# Reading a minibinder's interface with a Kribbella DUF1269 protein

The starting design is a 66-residue minibinder, a helix and four strands, set against a DUF1269 domain-containing protein from Kribbella. Every structure and every judgment about binding here is computed, not measured.

Target, possibly one domain of the protein: MAEQDAEPVLGPIDLLVVEIPPSGPGPRGFAALLHLAERDLVRILDFEVLSKTTDGEISLITAEAEAMPELTRFAGSSSGLLDADDLREAGAFIAPGCKGVVVIYENEWIVSMEAVLRQEGARLVAAGRIPAADFEAALGQD

Starting binder: LREFLLSQKWKEVEIAIFRFENDDDDDDPTYLIVLVMIDENGDIYIFQFLFKKGKLTLFGQEKYSV

Predicted starting complex, target first:
């Protein structure tokens, strides 16, 4: 077998914190994330459900994933990559009395595109996540 | 395309930029700019732009509806 660049290169990894309203995540709450994963555009590395008490205590809950049908598809993706400090920091974005989700995912589409584009003489030079408000502001500045 | 992009409310935007290394010279490199964008309905758009000499050209687009 010919030797190739076999470095195990992960694509850019993003962290997402989503507050779940008291009425639950809704039917479309995580459909886009699932859709991305099903098309191999992203790879979910960790999916964790948090609960924040009215007193502000953060706890990790996995049983709630079974009570929220929209989240059950992700139950096998709880990998424990976030330590207690990470969970406390993520919990700061969650209102007291609410639940939240923390997702770590790899942008697999970038790795796949680089592999193809490398044969065409191209190299990845930048990648990232742009907050939607910043993107909209940049469009408005023409 | 710009009018379409401005008419939508986007939740997420991911970007990747690739540089074509076609001559060792730096006279006018071509870039491929890829955006993966999700609107408020959860629909996924993938845009591919070529950028060269200050000109941005739409090269491809796809949409995946939920």
């Amino acid at each position: 077998m010919a030797e190739q660049d076999a470095e195990p290169v992960l694509g850019p990894i993003d962290l997402l914190v989503v507050e779940i309203p008291p009425s639950g995540p809704g039917p479309r709450g995580f459909a886009a994330l699932l859709h991305l994963a099903e098309r191999d555009l992203v790879r979910i590395l960790d999916f964790e459900v948090l609960s924040k008490t009215t007193d502000g205590e953060i706890s990790l809950i996995t049983a709630e994933a079974e009570a929220m049908p929209e989240l059950t598809r992700f139950a096998g993706s709880s990998s424990g990559l976030l330590d207690a400090d990470d969970l406390r920091e993520a919990g700061a974005f969650i209102a007291p009395g609410c639940k939240g989700v923390v997702v770590i995912y790899e942008n697999e589409w970038i790795v796949s595109m680089e592999a193809v584009l490398r044969q065409e003489g191209a190299r990845l030079v930048a990648a990232g996540r742009i907050p939607a408000a910043d993107f909209e502001a940049a469009l408005g500045q023409d | 395309l710009r009018e379409f992009l401005l008419s939508q409310k986007w939740k997420e935007v991911e970007i990747a930029i690739f540089r074509f290394e076609n001559d060792d010279d730096d006279d006018d490199p071509t870039y491929l700019i890829v955006l993966v964008m999700i609107d408020e309905n959860g629909d996924i758009y993938i845009f591919q732009f070529l950028f060269k000499k200050g000109k941005l050209t739409l090269f491809g687009q796809e949409k995946y509806s939920v």

The binder's first strand pairs, backbone to backbone, with the target's edge from Gly121 to Ile130. Its sheet lies against the target helices carrying Leu36 and Trp109, while its own helix meets the target's C-terminal end. All replacements are in the binder.

## Mutant 1

Computationally, the binder carrying glutamate 12 to histidine, glutamate 21 to arginine, methionine 37 to glutamine and tyrosine 64 to methionine compares unfavorably with the starting design, our running best. No reliable pose emerges. Losing Glu12's salt bridge to target Arg129 may contribute, as may putting arginine beside target Arg123.

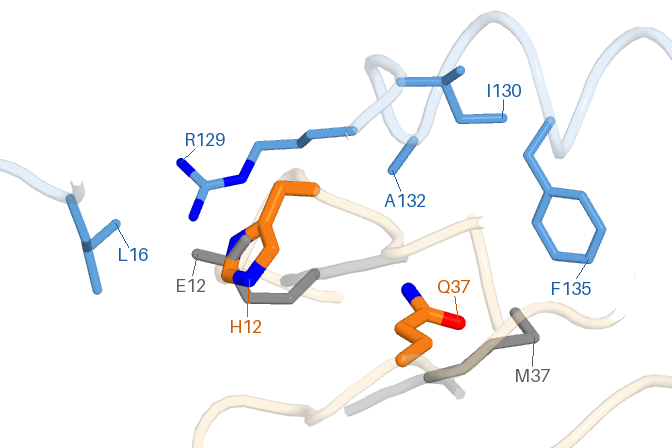
Glutamate 12 to histidine and methionine 37 to glutamine near target Arg129 and Phe135, with old side chains gray, new ones orange and target residues blue. Dashes in these pictures mark polar contacts in a single prediction; only those that persist from model to model count as bonds in the text.

## Mutant 2

The lysine 11 to glutamine, phenylalanine 18 to leucine variant shows reduced predicted binding and no settled pose. Lys11 only grazes the target, whereas Phe18 nestles among target Met113, Glu114, Leu117, Arg123 and Leu124. I suspect leucine underfills that site.

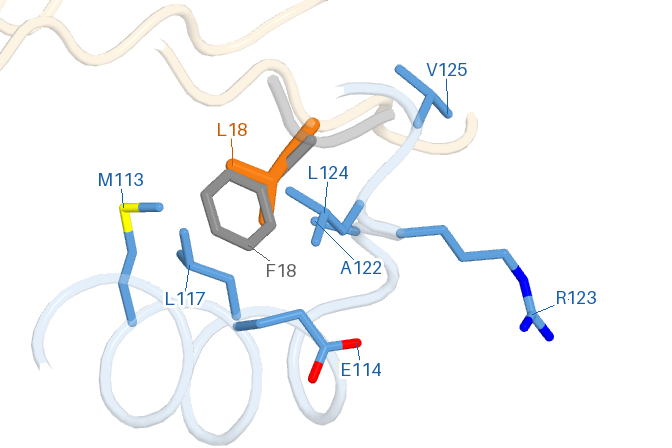
Phenylalanine 18 to leucine beside target Met113, Leu117 and Leu124.

## Mutant 3

The binder with lysine 11 to tryptophan and alanine 16 to tryptophan is predicted to underperform the running best badly. Its placement is uncertain, but Ala16 sits against target Trp109 and Ile110, probably with no room for an indole.

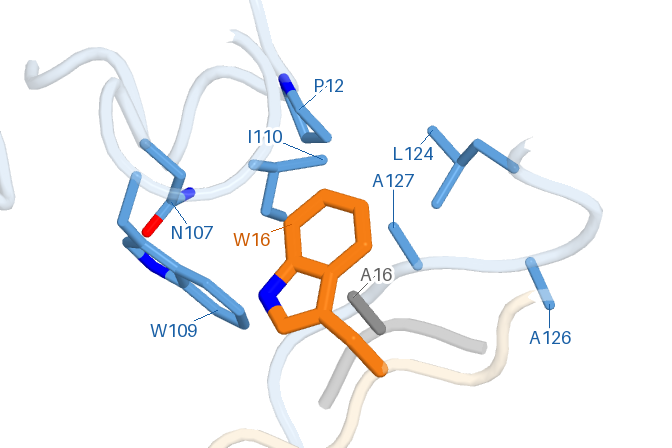
Alanine 16 to tryptophan, overlaid on the earlier pose, near target Trp109 and Ile110.

## Mutant 4

Changing glutamate 12 to aspartate, valine 13 to isoleucine and asparagine 41 to aspartate seems to do nothing to predicted binding. Asp12 still pairs with target Arg129, and Ile13 still rests on target Ile130 and Phe135. Asn41's hydrogen bonds to target Arg28 vanish at no evident cost.

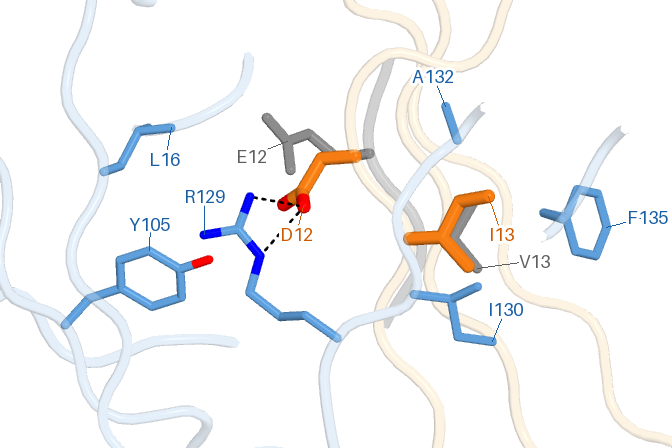
Valine 13 to isoleucine and glutamate 12 to aspartate beside target Arg129, Ile130 and Phe135.

## Mutant 5

With alanine 16 to valine, isoleucine 17 to valine and leucine 32 to glutamate, the binder compares unfavorably in the calculation and docks unconvincingly. Valine may crowd position 16, and glutamate brings charge to where Leu32 covers target Leu117.

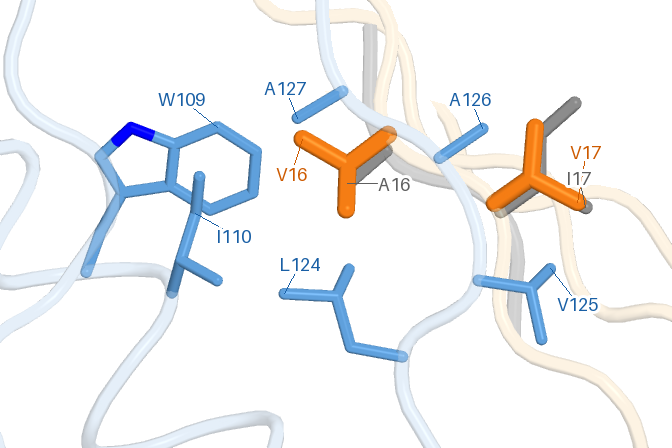
Isoleucine 17 to valine and alanine 16 to valine near target Trp109, Ile110 and Val125.

## Mutant 6

The variant combining leucine 5 to phenylalanine, isoleucine 15 to glutamate, phenylalanine 18 to leucine and isoleucine 44 to leucine shows sharply reduced predicted binding. There is no trustworthy pose. Besides shrinking Phe18 again, it charges the position lying on target Gly128 and Ile130, plausibly a costly place to bury a carboxylate.

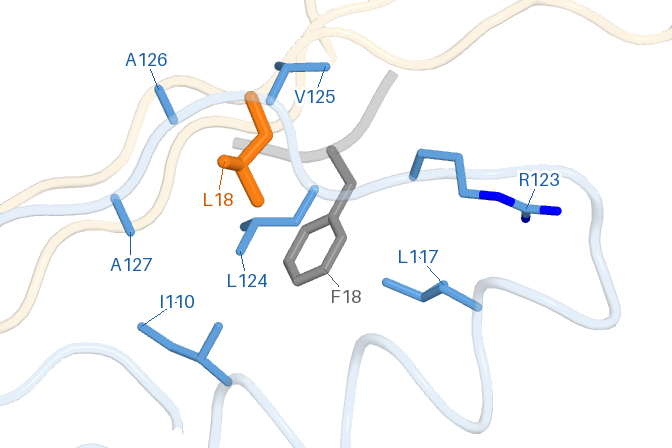
Phenylalanine 18 to leucine, overlaid on the earlier pose, near target Leu117 and Leu124.

## Mutant 7

The binder with tryptophan 10 to arginine, glutamate 14 to tyrosine and isoleucine 15 to serine falls far short of the running best computationally, and cannot be placed with confidence. Trp10 and Ile15 cover target Phe135 and Ile130 respectively, so lost hydrophobic burial is a likely explanation.

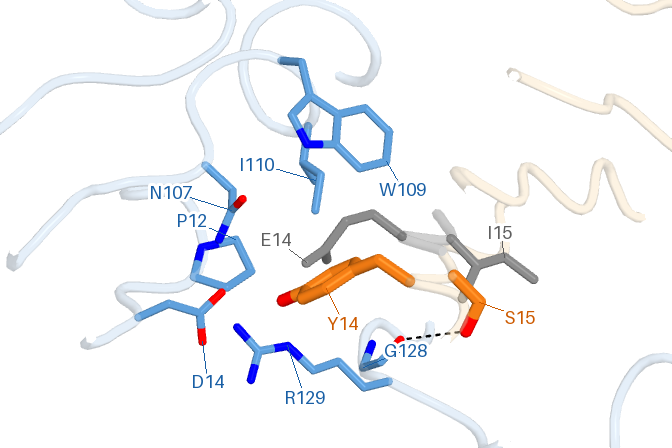
Glutamate 14 to tyrosine and isoleucine 15 to serine near target Asp14, Gly128 and Arg129.

## Mutant 8

Changing arginine 2 to leucine, glutamate 12 to proline and phenylalanine 20 to leucine seems to hurt predicted binding greatly, leaving the pose unresolved. The side chains that form salt bridges to target Asp142 and Arg129 are gone, and proline may distort the start of the pairing strand.

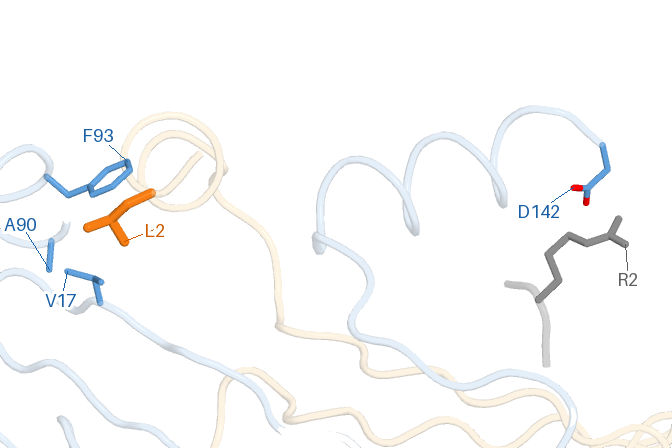
Arginine 2 to leucine, overlaid on the earlier pose, with target Asp142 and Phe93.

## Mutant 9

Computationally, the binder carrying alanine 16 to valine and leucine 35 to lysine compares very unfavorably, with no dependable pose. Either could be responsible: valine enlarges position 16 again, and lysine puts charge where Leu35 meets target Phe135.

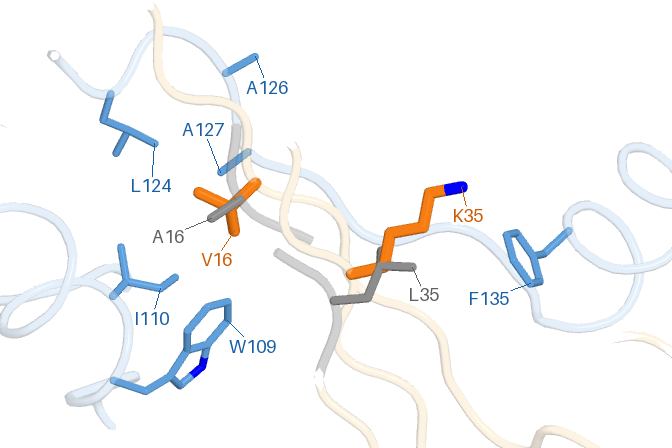
Alanine 16 to valine and leucine 35 to lysine near target Trp109, Ile110 and Phe135.

## Mutant 10

The variant with leucine 6 to histidine, valine 13 to aspartate, glutamate 14 to leucine and phenylalanine 18 to leucine shows much weaker predicted binding and no clear placement. Isoleucine was tolerated at 13, but aspartate probably suits target Ile130 and Phe135 poorly. Phe18's ring is missing too.

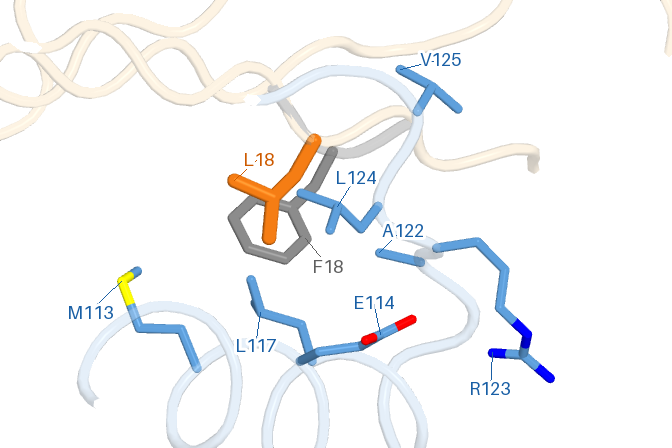
Phenylalanine 18 to leucine, overlaid on the earlier pose, among target Met113, Glu114 and Leu117.

## Mutant 11

The binder with isoleucine 17 to glutamate, glutamate 21 to leucine and isoleucine 38 to valine is expected to underperform by a wide margin. Its pose is doubtful. Ile17 lies on target Val125 and Ala126, and Ile38 on target Ala32 and Leu36, so nonpolar packing presumably suffers.

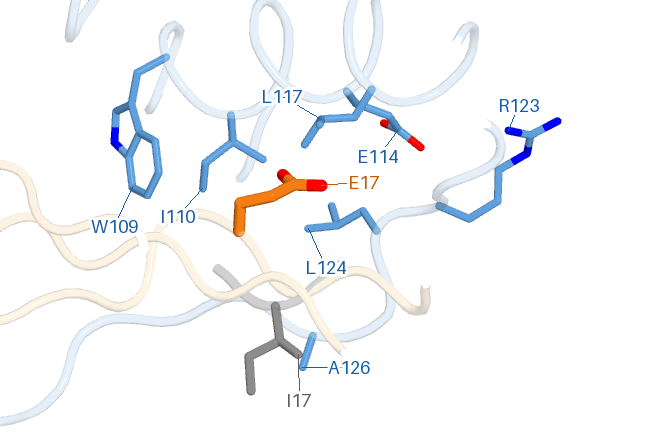
Isoleucine 17 to glutamate, overlaid on the earlier pose, near target Leu124 and Ala126.

## Mutant 12

Changing glutamate 12 to threonine, alanine 16 to threonine, phenylalanine 18 to tyrosine and leucine 35 to isoleucine seems to hurt badly in the prediction, which finds no firm pose. The modest additions at 16 and 18 may overfill snug sites, though the acid facing target Arg129 is also lost.

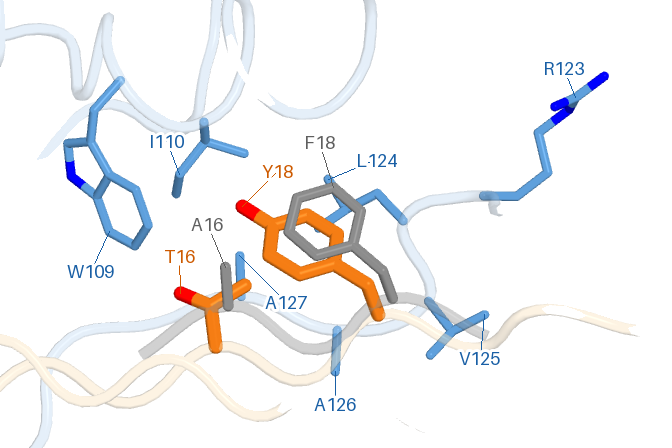
Phenylalanine 18 to tyrosine and alanine 16 to threonine, overlaid on the earlier pose, near target Ile110 and Leu124.

## Mutant 13

Computationally, the binder carrying leucine 35 to phenylalanine and isoleucine 44 to leucine binds comparably to the running best. Phe35 keeps the contact with target Phe135, while position 44 trades target His35 and Leu36 for Leu41. This looks like an even exchange, and we keep the starting design.

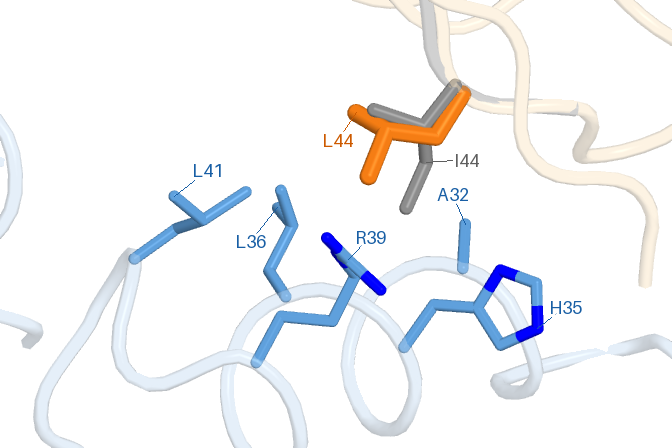
Isoleucine 44 to leucine near target His35, Leu36 and Leu41.

## Mutant 14

The leucine 6 to lysine, glycine 42 to isoleucine variant shows greatly improved predicted binding and becomes the running best. Gly42 merely brushes target Ala32. Ile42 packs against target Ala31, Ala32 and His35, adding a backbone hydrogen bond to His35, and binder Ser65 now bonds to target Arg39.

Lys6 touches target Leu139 as leucine did. Covering the bare helix face is therefore the likelier source of the gain, though neither replacement is tested alone.

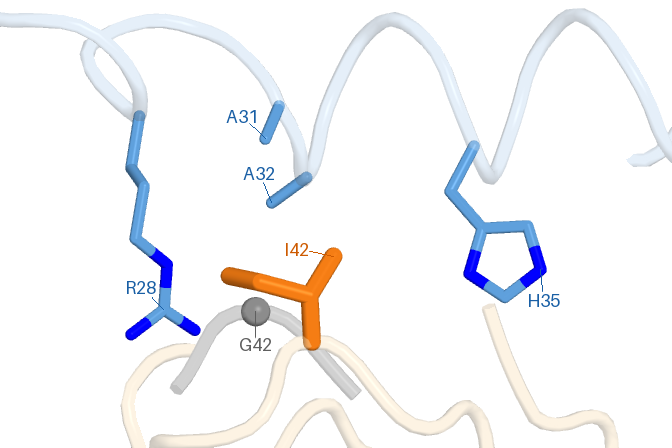
Glycine 42 to isoleucine beside target Ala31, Ala32 and His35.

## Mutant 15

The binder with glutamate 14 to lysine, asparagine 22 to aspartate, valine 36 to leucine and methionine 37 to alanine is predicted to outbind the running best, and all four carry forward. Glu14 sat near a like charge, target Asp14. Lys14 forms a salt bridge there, keeps the hydrogen bond to target Tyr105 and leans on target Trp109, although it now neighbors positive target Arg129.

The binder's Leu36 reaches beyond target Trp109 to target Leu36 and Leu41. Better charge pairing and fuller packing plausibly outweigh the contacts that fade at 22 and 37.

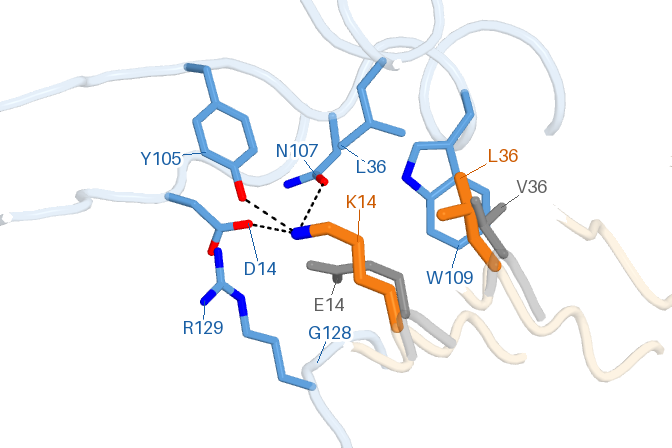
Glutamate 14 to lysine and valine 36 to leucine near target Asp14, Leu36, Trp109 and Arg129.

## Mutant 16

Changing valine 13 to glutamate, phenylalanine 20 to histidine, leucine 36 to phenylalanine and serine 65 to lysine seems to hurt predicted binding severely. No credible pose remains. Again an acid faces target Ile130 and Phe135, and Phe36 may be too bulky beside target Trp109.

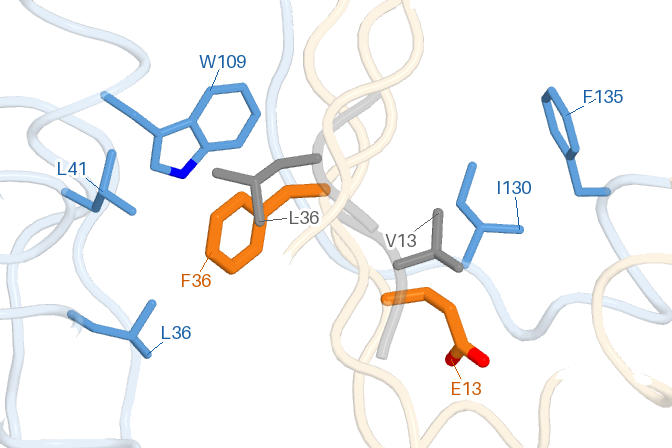
Leucine 36 to phenylalanine and valine 13 to glutamate near target Trp109, Ile130 and Phe135.

## Mutant 17

Computationally, the binder carrying phenylalanine 20 to tyrosine, leucine 32 to valine and asparagine 41 to serine binds comparably to the running best, which stands. Tyr20 adds a hydrogen bond to target Glu120, Val32 still touches target Leu117, and Ser41 gives up a marginal contact. The new bond brings no evident net gain.

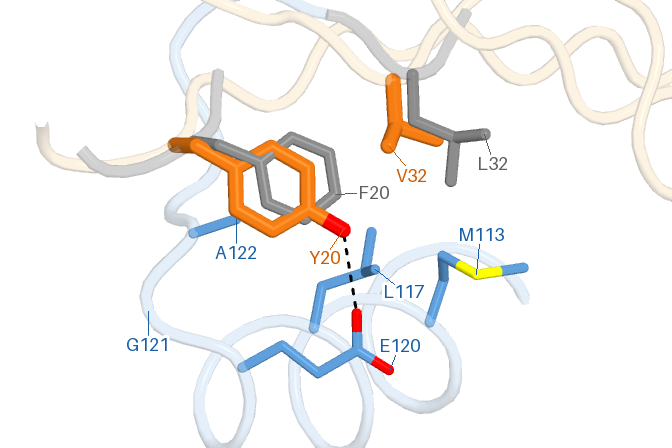
Phenylalanine 20 to tyrosine and leucine 32 to valine near target Leu117, Glu120 and Ala122.

## Mutant 18

The variant with arginine 2 to tyrosine, arginine 19 to glutamate, leucine 36 to methionine and isoleucine 38 to phenylalanine shows markedly reduced predicted binding. Glu19 gains a salt bridge to target Arg123, but the one from position 2 to target Asp142 goes. Met36 loses target Leu36 and Leu41, Phe38 loses target Ala32, and binder Ile42 leaves target Ala31 and His35. That loosened grip on the helix probably outweighs the new charge pair.

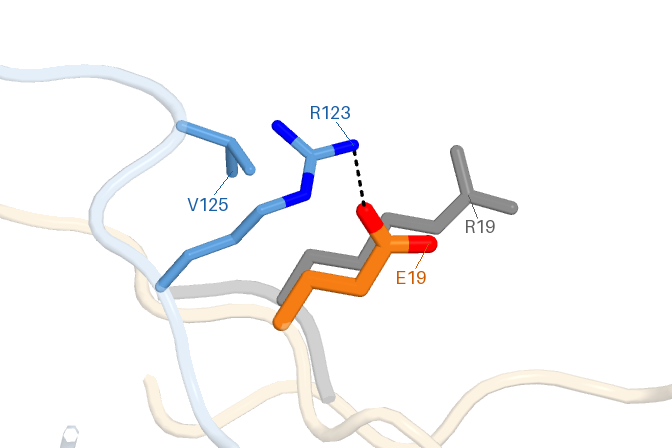
Arginine 19 to glutamate beside target Arg123 and Val125.

## Mutant 19

The binder with leucine 5 to isoleucine, leucine 32 to methionine and valine 66 to asparagine is predicted to outbind the running best, and replaces it. Leu5 touched only target Leu139, whereas Ile5 also reaches target Phe135 and Glu136. Binder Arg2 and Lys6 shift from target Leu139 toward Gly140. Met32 stays on target Leu117, and Asn66 largely lets go of target His35. A better-seated binder helix is my tentative explanation.

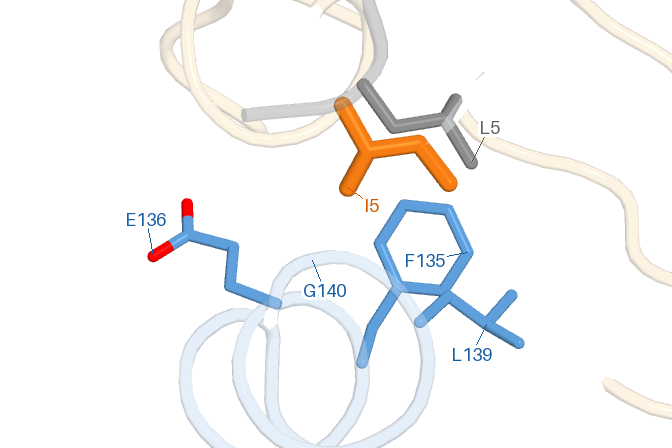
Leucine 5 to isoleucine beside target Phe135, Glu136 and Leu139.

## What the target wants

The best design overall is mutant 19, which also carries the replacements from mutants 14 and 15. Its interface is confidently modelled, and its predicted binding is far better than at the start.

Final binder: LREFIKSQKWKEVKIAIFRFEDDDDDDDPTYMIVLLAIDENIDIYIFQFLFKKGKLTLFGQEKYSN

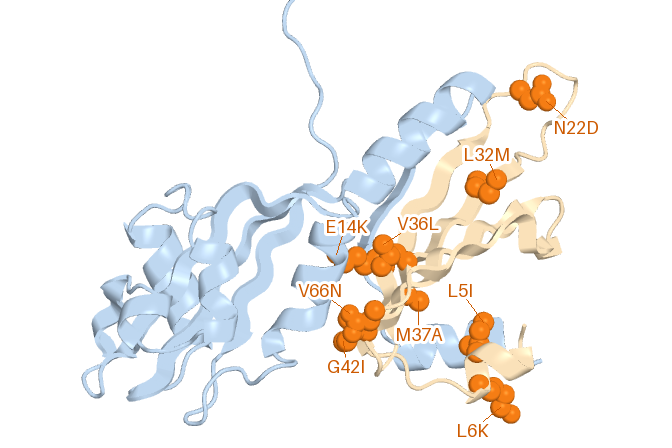
The final complex, with the target pale blue, the binder pale orange and side chains that differ from the start as orange spheres.

Because replacements came in groups, individual preferences are inferences. The predictions favor an intact pairing strand, with valine or isoleucine at 13, isoleucine at 15 and 17, a small alanine at 16 and phenylalanine at 18. They favor an acid at 12 for target Arg129 and lysine at 14 for target Asp14.

Around that strand, they favor nonpolar cover: binder Ile5, Trp10 and leucine or phenylalanine at 35 on target Phe135, and a nonpolar residue at 32 on target Leu117. Binder Leu36, Ile38 and Ile42 suit the target helix running from Ala31 to Leu36.

They disfavor charge at binder positions 13, 15, 17, 32 and 35, anything larger than alanine at 16, leucine or tyrosine at 18, and extra polar contacts bought at the expense of packing.